# Substitutions in a minibinder against the eIF-4F 25 kDa subunit

The target is the eIF-4F 25 kDa subunit from Rhabditida.

Target sequence: MSSEEHPLHNKWTLWYLQYSPTRSWEESLSEVSNMDTVEKFWATFNHLQGPSKLGWGSDYYLFKEGIKPMWEDESNVKGGRWLVYIDKEKRDQQLDKNWLELLMAVVGEQFEEHGQEICGAVVNIRRKGDKITLWTRDALKDDVNLRIGQIFKQKLEIPDAEVMRYEVHKDSSSKRSSTVKPRIVLPQQ

Starting minibinder: MIINYIAKGYSKKGIPRYYLVMIEAPSESDVPKIMKKAEKELQREIKESKALNVKIIFKTVTN

The predicted pose of the binder on its target:
Amino acid sequence: MSSEEHPLHNKWTLWYLQYSPTRSWEESLSEVSNMDTVEKFWATFNHLQGPSKLGWGSDYYLFKEGIKPMWEDESNVKGGRWLVYIDKEKRDQQLDKNWLELLMAVVGEQFEEHGQEICGAVVNIRRKGDKITLWTRDALKDDVNLRIGQIFKQKLEIPDAEVMRYEVHKDSSSKRSSTVKPRIVLPQQ
Amino acid sequence: MIINYIAKGYSKKGIPRYYLVMIEAPSESDVPKIMKKAEKELQREIKESKALNVKIIFKTVTN
């Protein structure tokens, strides 16, 4: 092992989903890289296409080692996610920058003392607008999740007036309709 | 050209924290000015996070 490498606090796995109309989700999902140092993270990022270059329906997932990138995973099932939408007019200028800023904040442990609550981050490429989401372990920790969302909003330089929502995974999966009531909303009141 | 600064610091509990600043430089002649701006932005992030024992671990310029 190189003594010159800088170990990350957690080990992270990057996953890539290439949309296919004929393959199952599991068949479309690939494990791209496992990263436990700053150098490996940077090498991975430099080798990947930015999210703005992916095909419609594709995803990147960055999750702690041992957490599968699905809400049903043991570490995710009681949790939720902060959502940021990127308008398609802003895709070319903001999506890739915002994704990298989030990834560095996540692997760089920039969420104060709340790092163990972070499960992973997801970017979804969609025709109606891209999403960047930050997944946390326990949706009931309102004070913790509020602070994580505030840091997320600040790191991506999202204007204070722009609404961000925290959604509980279980509520999203259990509804017959598409509408989910957020547990936390920024800005508050 | 993209200028990257990465610094390493620690929380009070000894958790390593890493800080990245990325700024695009339009040309090589702009690099010194943009590096100065990148360092200011890095110092702001360090101050906000209250990190301890912060060191720059590398700075790179990539195309």

All structures and outcomes here are computed predictions rather than measurements, so real binding may differ.

## R44Q/E45D

R44Q/E45D, in the binder's helix, leaves predicted binding about the same, so the starting design remains the baseline. Neither residue at position 44 engages the target steadily. Binder E45 forms a salt bridge with target K155, which the shorter aspartate loses. That bridge may be worth little, or its loss may be offset as binder E41 is no longer near the similarly charged target E157.

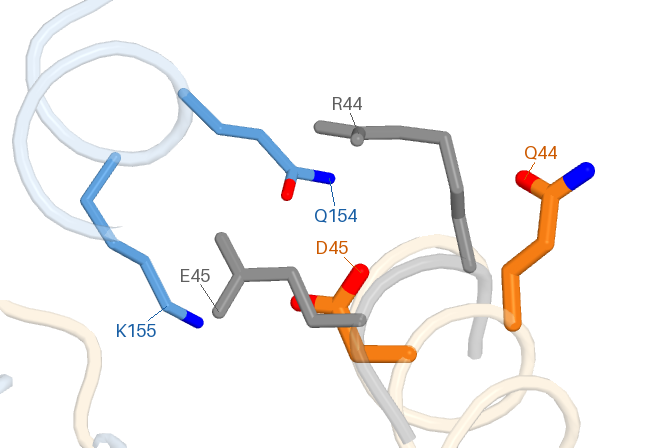
R44Q/E45D near target Q154 and K155, with old side chains in gray, new ones in orange and target residues in blue. These views use one predicted model apiece and draw its polar contacts as dashes; the text goes by what most predictions agree on, which may be fewer bonds.

## E45K

E45K makes a far better predicted binder and becomes the baseline. Reversing the charge switches this helix position's salt bridge from target K155 to target E101. Binder E41 also ends up near that glutamate, an unfavorable pairing that the new bridge apparently outweighs.

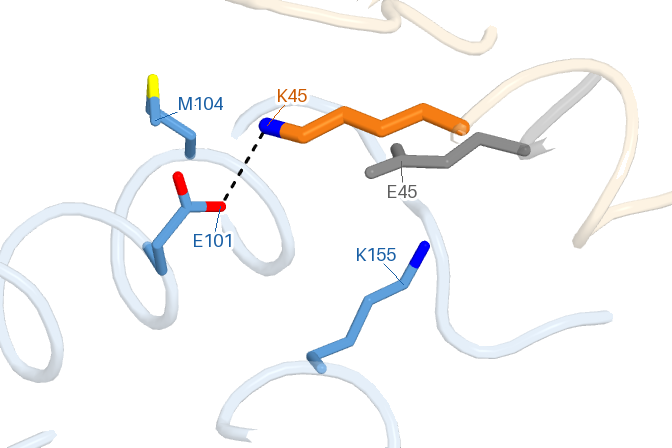
E45K with target E101, M104 and K155.

## I15T/K59L

I15T/K59L is predicted to impair binding severely and is dropped. In the baseline, I15 on the binder's second strand rests against target H9 and E109. K59, on the third strand, forms a salt bridge with target E39, hydrogen bonds to the backbone of target E4 and lies against target W42. The mutant cannot be placed reliably on the target, so its contacts are unknown, and neither substitution can be blamed alone.

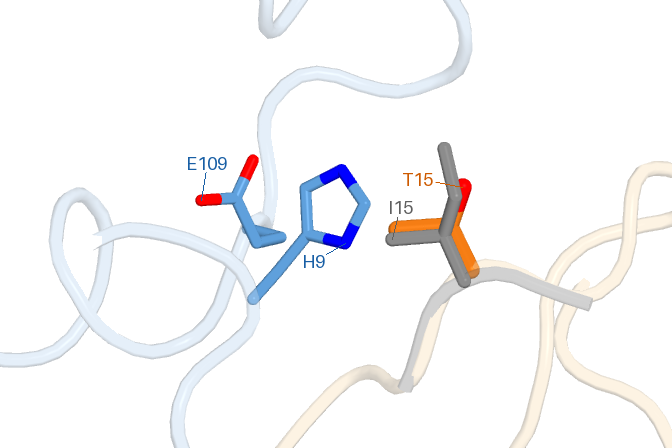
I15T beside target H9 and E109.

## K59M

K59M alone gives a far poorer predicted binder, so the lysine stays. Methionine is similarly long but uncharged, and it keeps none of the contacts with target E4, E39 and W42. The charged tip probably holds the side chain in place, which suggests that losing it could also have hurt the previous mutant.

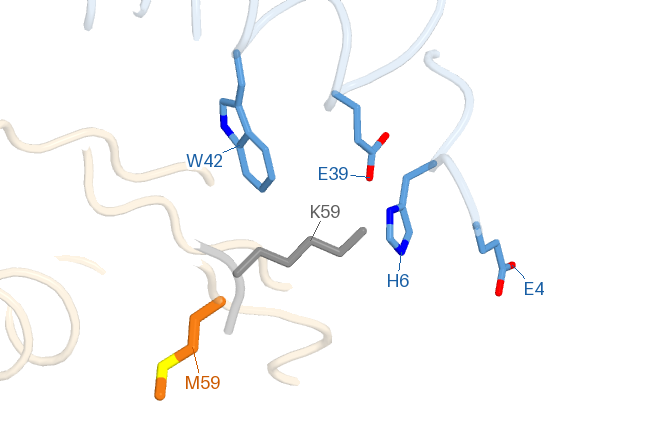
K59M with target E4, H6, E39 and W42.

## N4F/M22F

Predicted binding falls sharply with N4F/M22F, and the baseline stands. On the binder's first strand, F4 touches target W42 as the asparagine does. On the second, F22 keeps target W42 and L100 but loses M104. Binder I2 also parts from target N46, and binder I6 from target W42. Two rigid rings may be too bulky to let the sheet settle around the tryptophan.

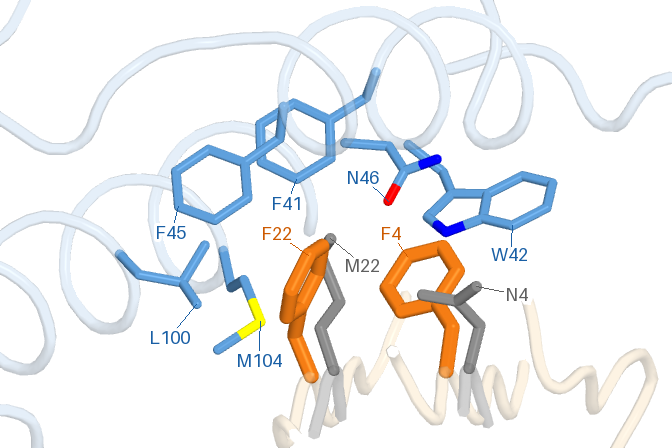
N4F/M22F among target F41, W42, F45, N46, L100 and M104.

## Y5L/Y19M

Y5L/Y19M is predicted to improve binding, and both substitutions join the baseline. Position 5, on the first strand, only grazes target W42 before and after, while position 19, on the second, stays against target Q110. The visible gain is a hydrogen bond from binder S49 to target Q110. Slimmer side chains might allow that approach, though their separate contributions are unknown.

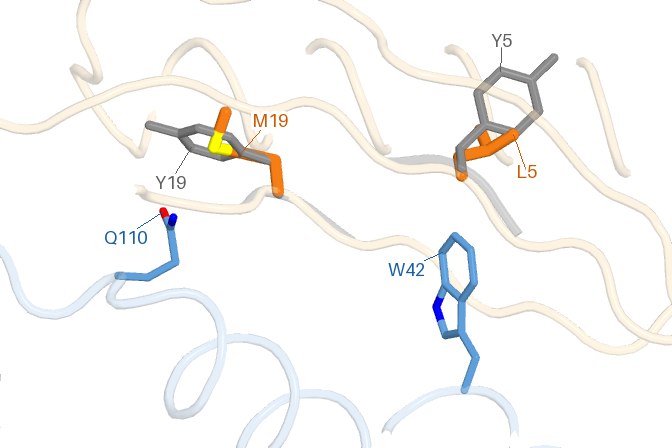
Y5L/Y19M with target W42 and Q110.

## M22R/T62E

M22R/T62E makes no appreciable difference to predicted binding and is not kept. Binder M22 touches target W42, F45, N46, L100 and M104. Arginine retains W42, F45 and L100, plausibly through its hydrocarbon stem. On the third strand, E62 gives up the threonine's hydrogen bond to target N46. A new salt bridge between binder K50 and target E112 may compensate, although that lysine also nears target R147.

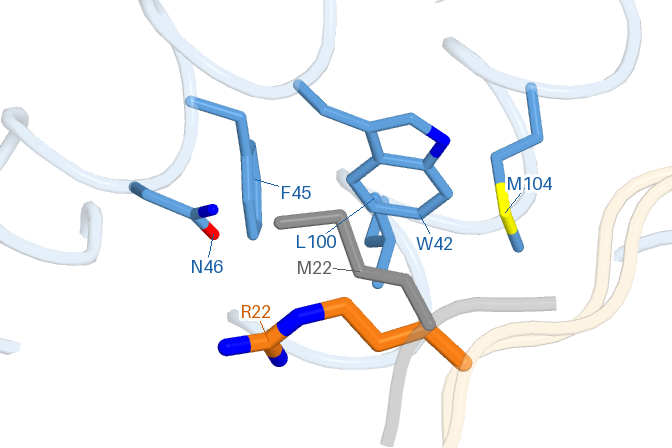
M22R among target W42, F45, N46, L100 and M104.

## I6R/V21A

The I6R/V21A mutant is a much poorer predicted binder and is set aside. In the baseline, I6 on the first strand nestles against target H6, V38 and W42, whereas V21 on the second only brushes target M104. No trustworthy bound arrangement emerges for the mutant. Forcing a long, charged side chain into a largely nonpolar patch is a likely cause, but alanine could also destabilize the strand.

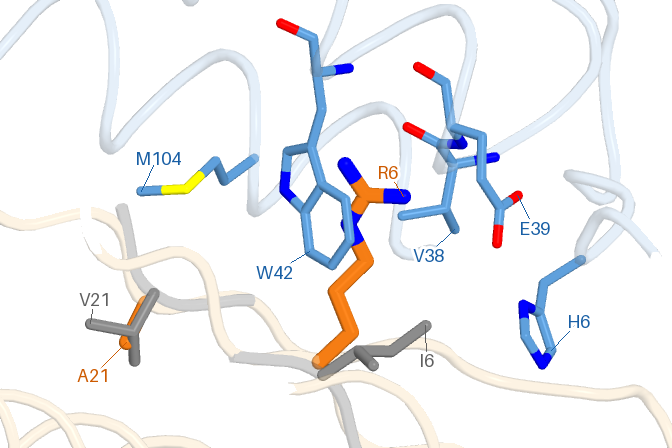
I6R/V21A laid onto the baseline's pose, with target H6, V38, E39, W42 and M104.

## K45Q

K45Q is predicted to impair binding, so K45 is retained. The neutral glutamine loses the salt bridge to target E101 and finds no steady partner. With glutamate and aspartate also less favorable here, the simplest reading is that this helix position benefits from a positive charge.

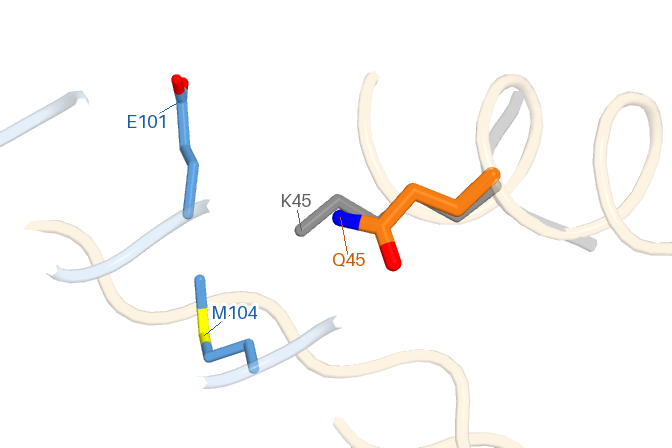
K45Q near target E101 and M104.

## E48L

With E48L, predicted binding is essentially unchanged, and the baseline holds. This helix position trades a salt bridge with target K155 for nonpolar contact with target Q154, while binder Y18 gains contact with target G108 and binder K50 pairs with target E112. Exposed salt bridges compete with water, which may explain why this one is replaceable.

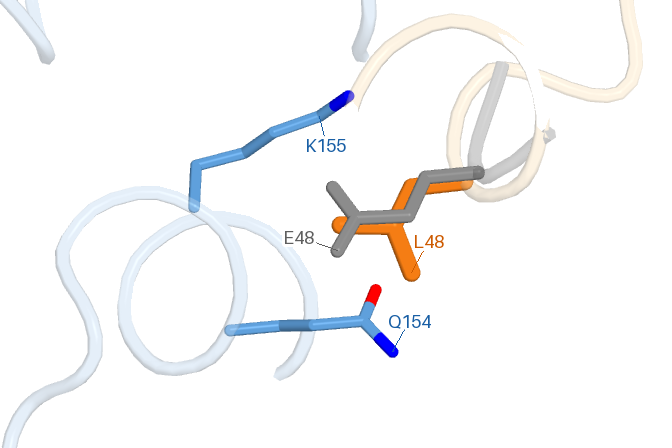
E48L beside target Q154 and K155.

## R17K/L20A

R17K/L20A, on the second strand, greatly impairs predicted binding and is discarded. Binder R17 lies against target E112 and hydrogen bonds to its backbone, but lysine merely skims target G108, E109 and Q110. Binder L20 reaches target V38, F41 and M104, of which alanine keeps only M104. A polar anchor and hydrophobic contact disappear together, and either loss could account for the result.

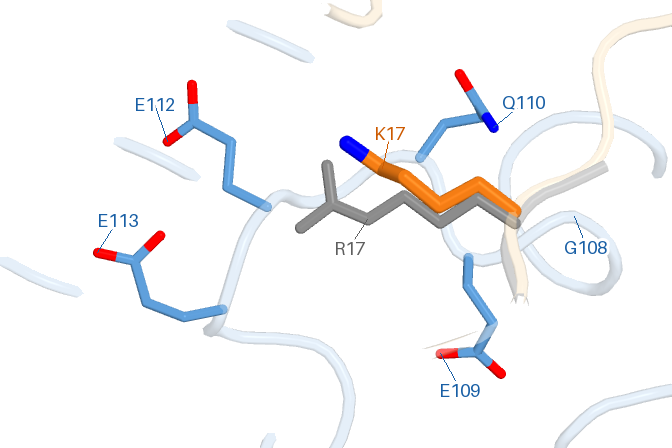
R17K with target G108, E109, Q110, E112 and E113.

## I6A/F58S

I6A/F58S yields a better predicted binder and becomes the baseline. Binder I6 and F58 both lean on target H6 and W42, with I6 also reaching target V38. Their small replacements make only glancing contact.

The gains appear elsewhere: binder N4 hydrogen bonds to target N46, the backbone of binder N63 bonds to target H47, and binder L20 exchanges target F41 for W42. Binder M19 loses its contact with target Q110. Removing bulk may let the sheet sit differently, but neither substitution is tested alone.

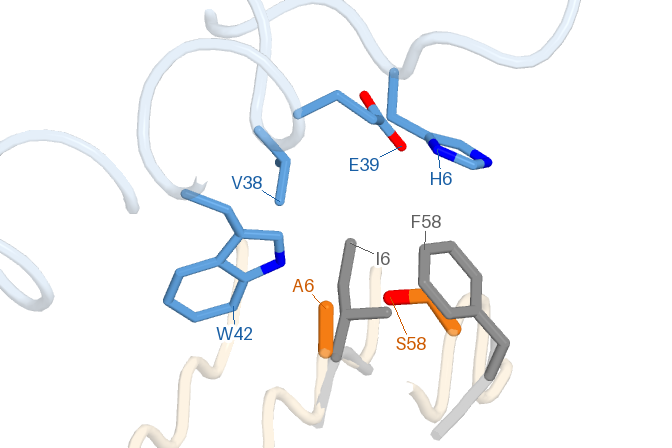
I6A/F58S with target H6, V38, E39 and W42.

## M22R/L52K

M22R/L52K is predicted to bind about as well as the baseline and is not carried forward. Like methionine, R22 touches target W42 and L100. It loses target F45 but forms hydrogen bonds with target N46, including its backbone, in what looks like an even trade. Binder loop position 52 has no lasting target contact with either side chain.

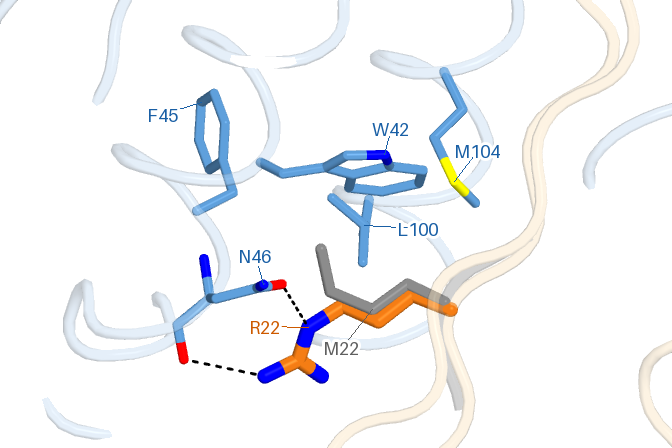
M22R from the M22R/L52K mutant, with target W42, F45, N46, L100 and M104.

## M22R/I57V

M22R/I57V also leaves predicted binding level, and the baseline is kept. Binder R22 again exchanges contact with target F45 for hydrogen bonds to target N46. On the third strand, valine still reaches target H6, so isoleucine's extra carbon seems dispensable.

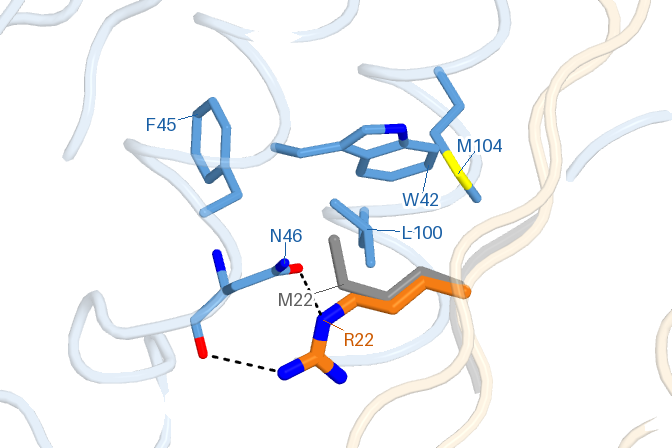
M22R from the M22R/I57V mutant, with target W42, F45, N46, L100 and M104.

## V21S

V21S has no clear effect on predicted binding and is not adopted. Both side chains make only marginal contact with target W42 and M104. Side chains alternate faces along a strand, so with binder L20 and M22 facing the target, position 21 probably points mostly away.

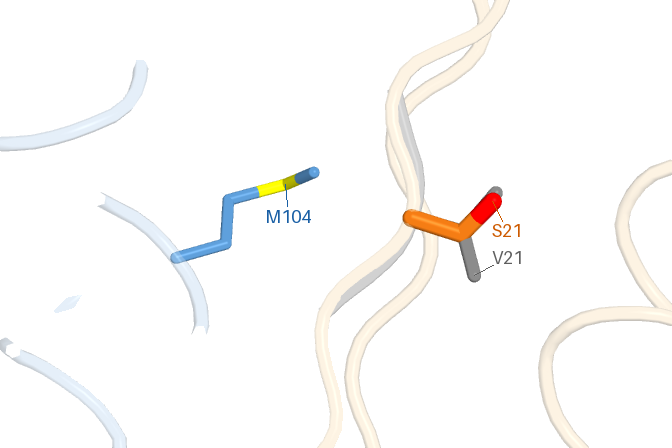
V21S near target M104.

## What the predictions favor

The best design carries Y5L/I6A/Y19M/E45K/F58S. It is a far better predicted binder than the start, with a confidently modelled interface.

Final sequence: MIINLAAKGYSKKGIPRYMLVMIEAPSESDVPKIMKKAEKELQRKIKESKALNVKIISKTVTN

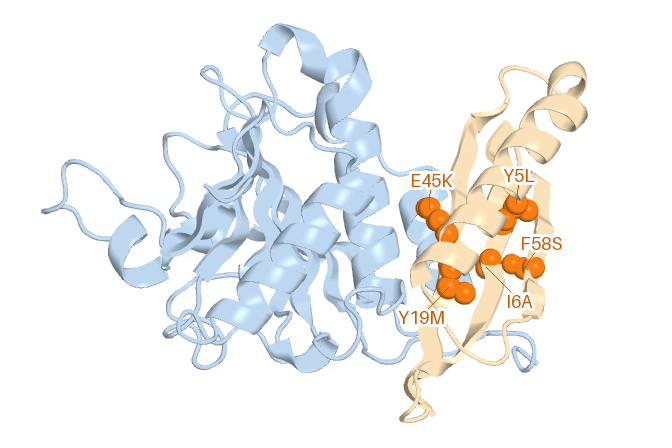
The final complex, with the target in pale blue, the binder in pale orange and side chains that differ from the start as orange spheres.

The binder's second strand carries much of the interface. The predictions favor L20 and a long, flexible residue at 22, methionine or arginine, against the hydrophobic target surface around W42, L100 and M104. Binder R17 holds the backbone of target E112, and binder I15 and P16 cover target H9. Binder Y18, never varied, sits against target H6, P7, L8 and V38 and hydrogen bonds to target P7, G108 and Q110.

On the helix, the clearest preference is lysine at 45, opposite target E101. Lysine at 59 is also worth keeping, although its contacts are not evident in the final complex. Leucine at 5 with methionine at 19 is favored as a pair, as are small residues at 6 and 58. Binder positions 21, 44, 48, 52, 57 and 62 tolerate at least one alternative.

The predictions argue against acidic or neutral residues at 45 and against removing the charge at 59. They also disfavor phenylalanines at both 4 and 22, arginine at 6 combined with alanine at 21, and shortening 17 and 20 together.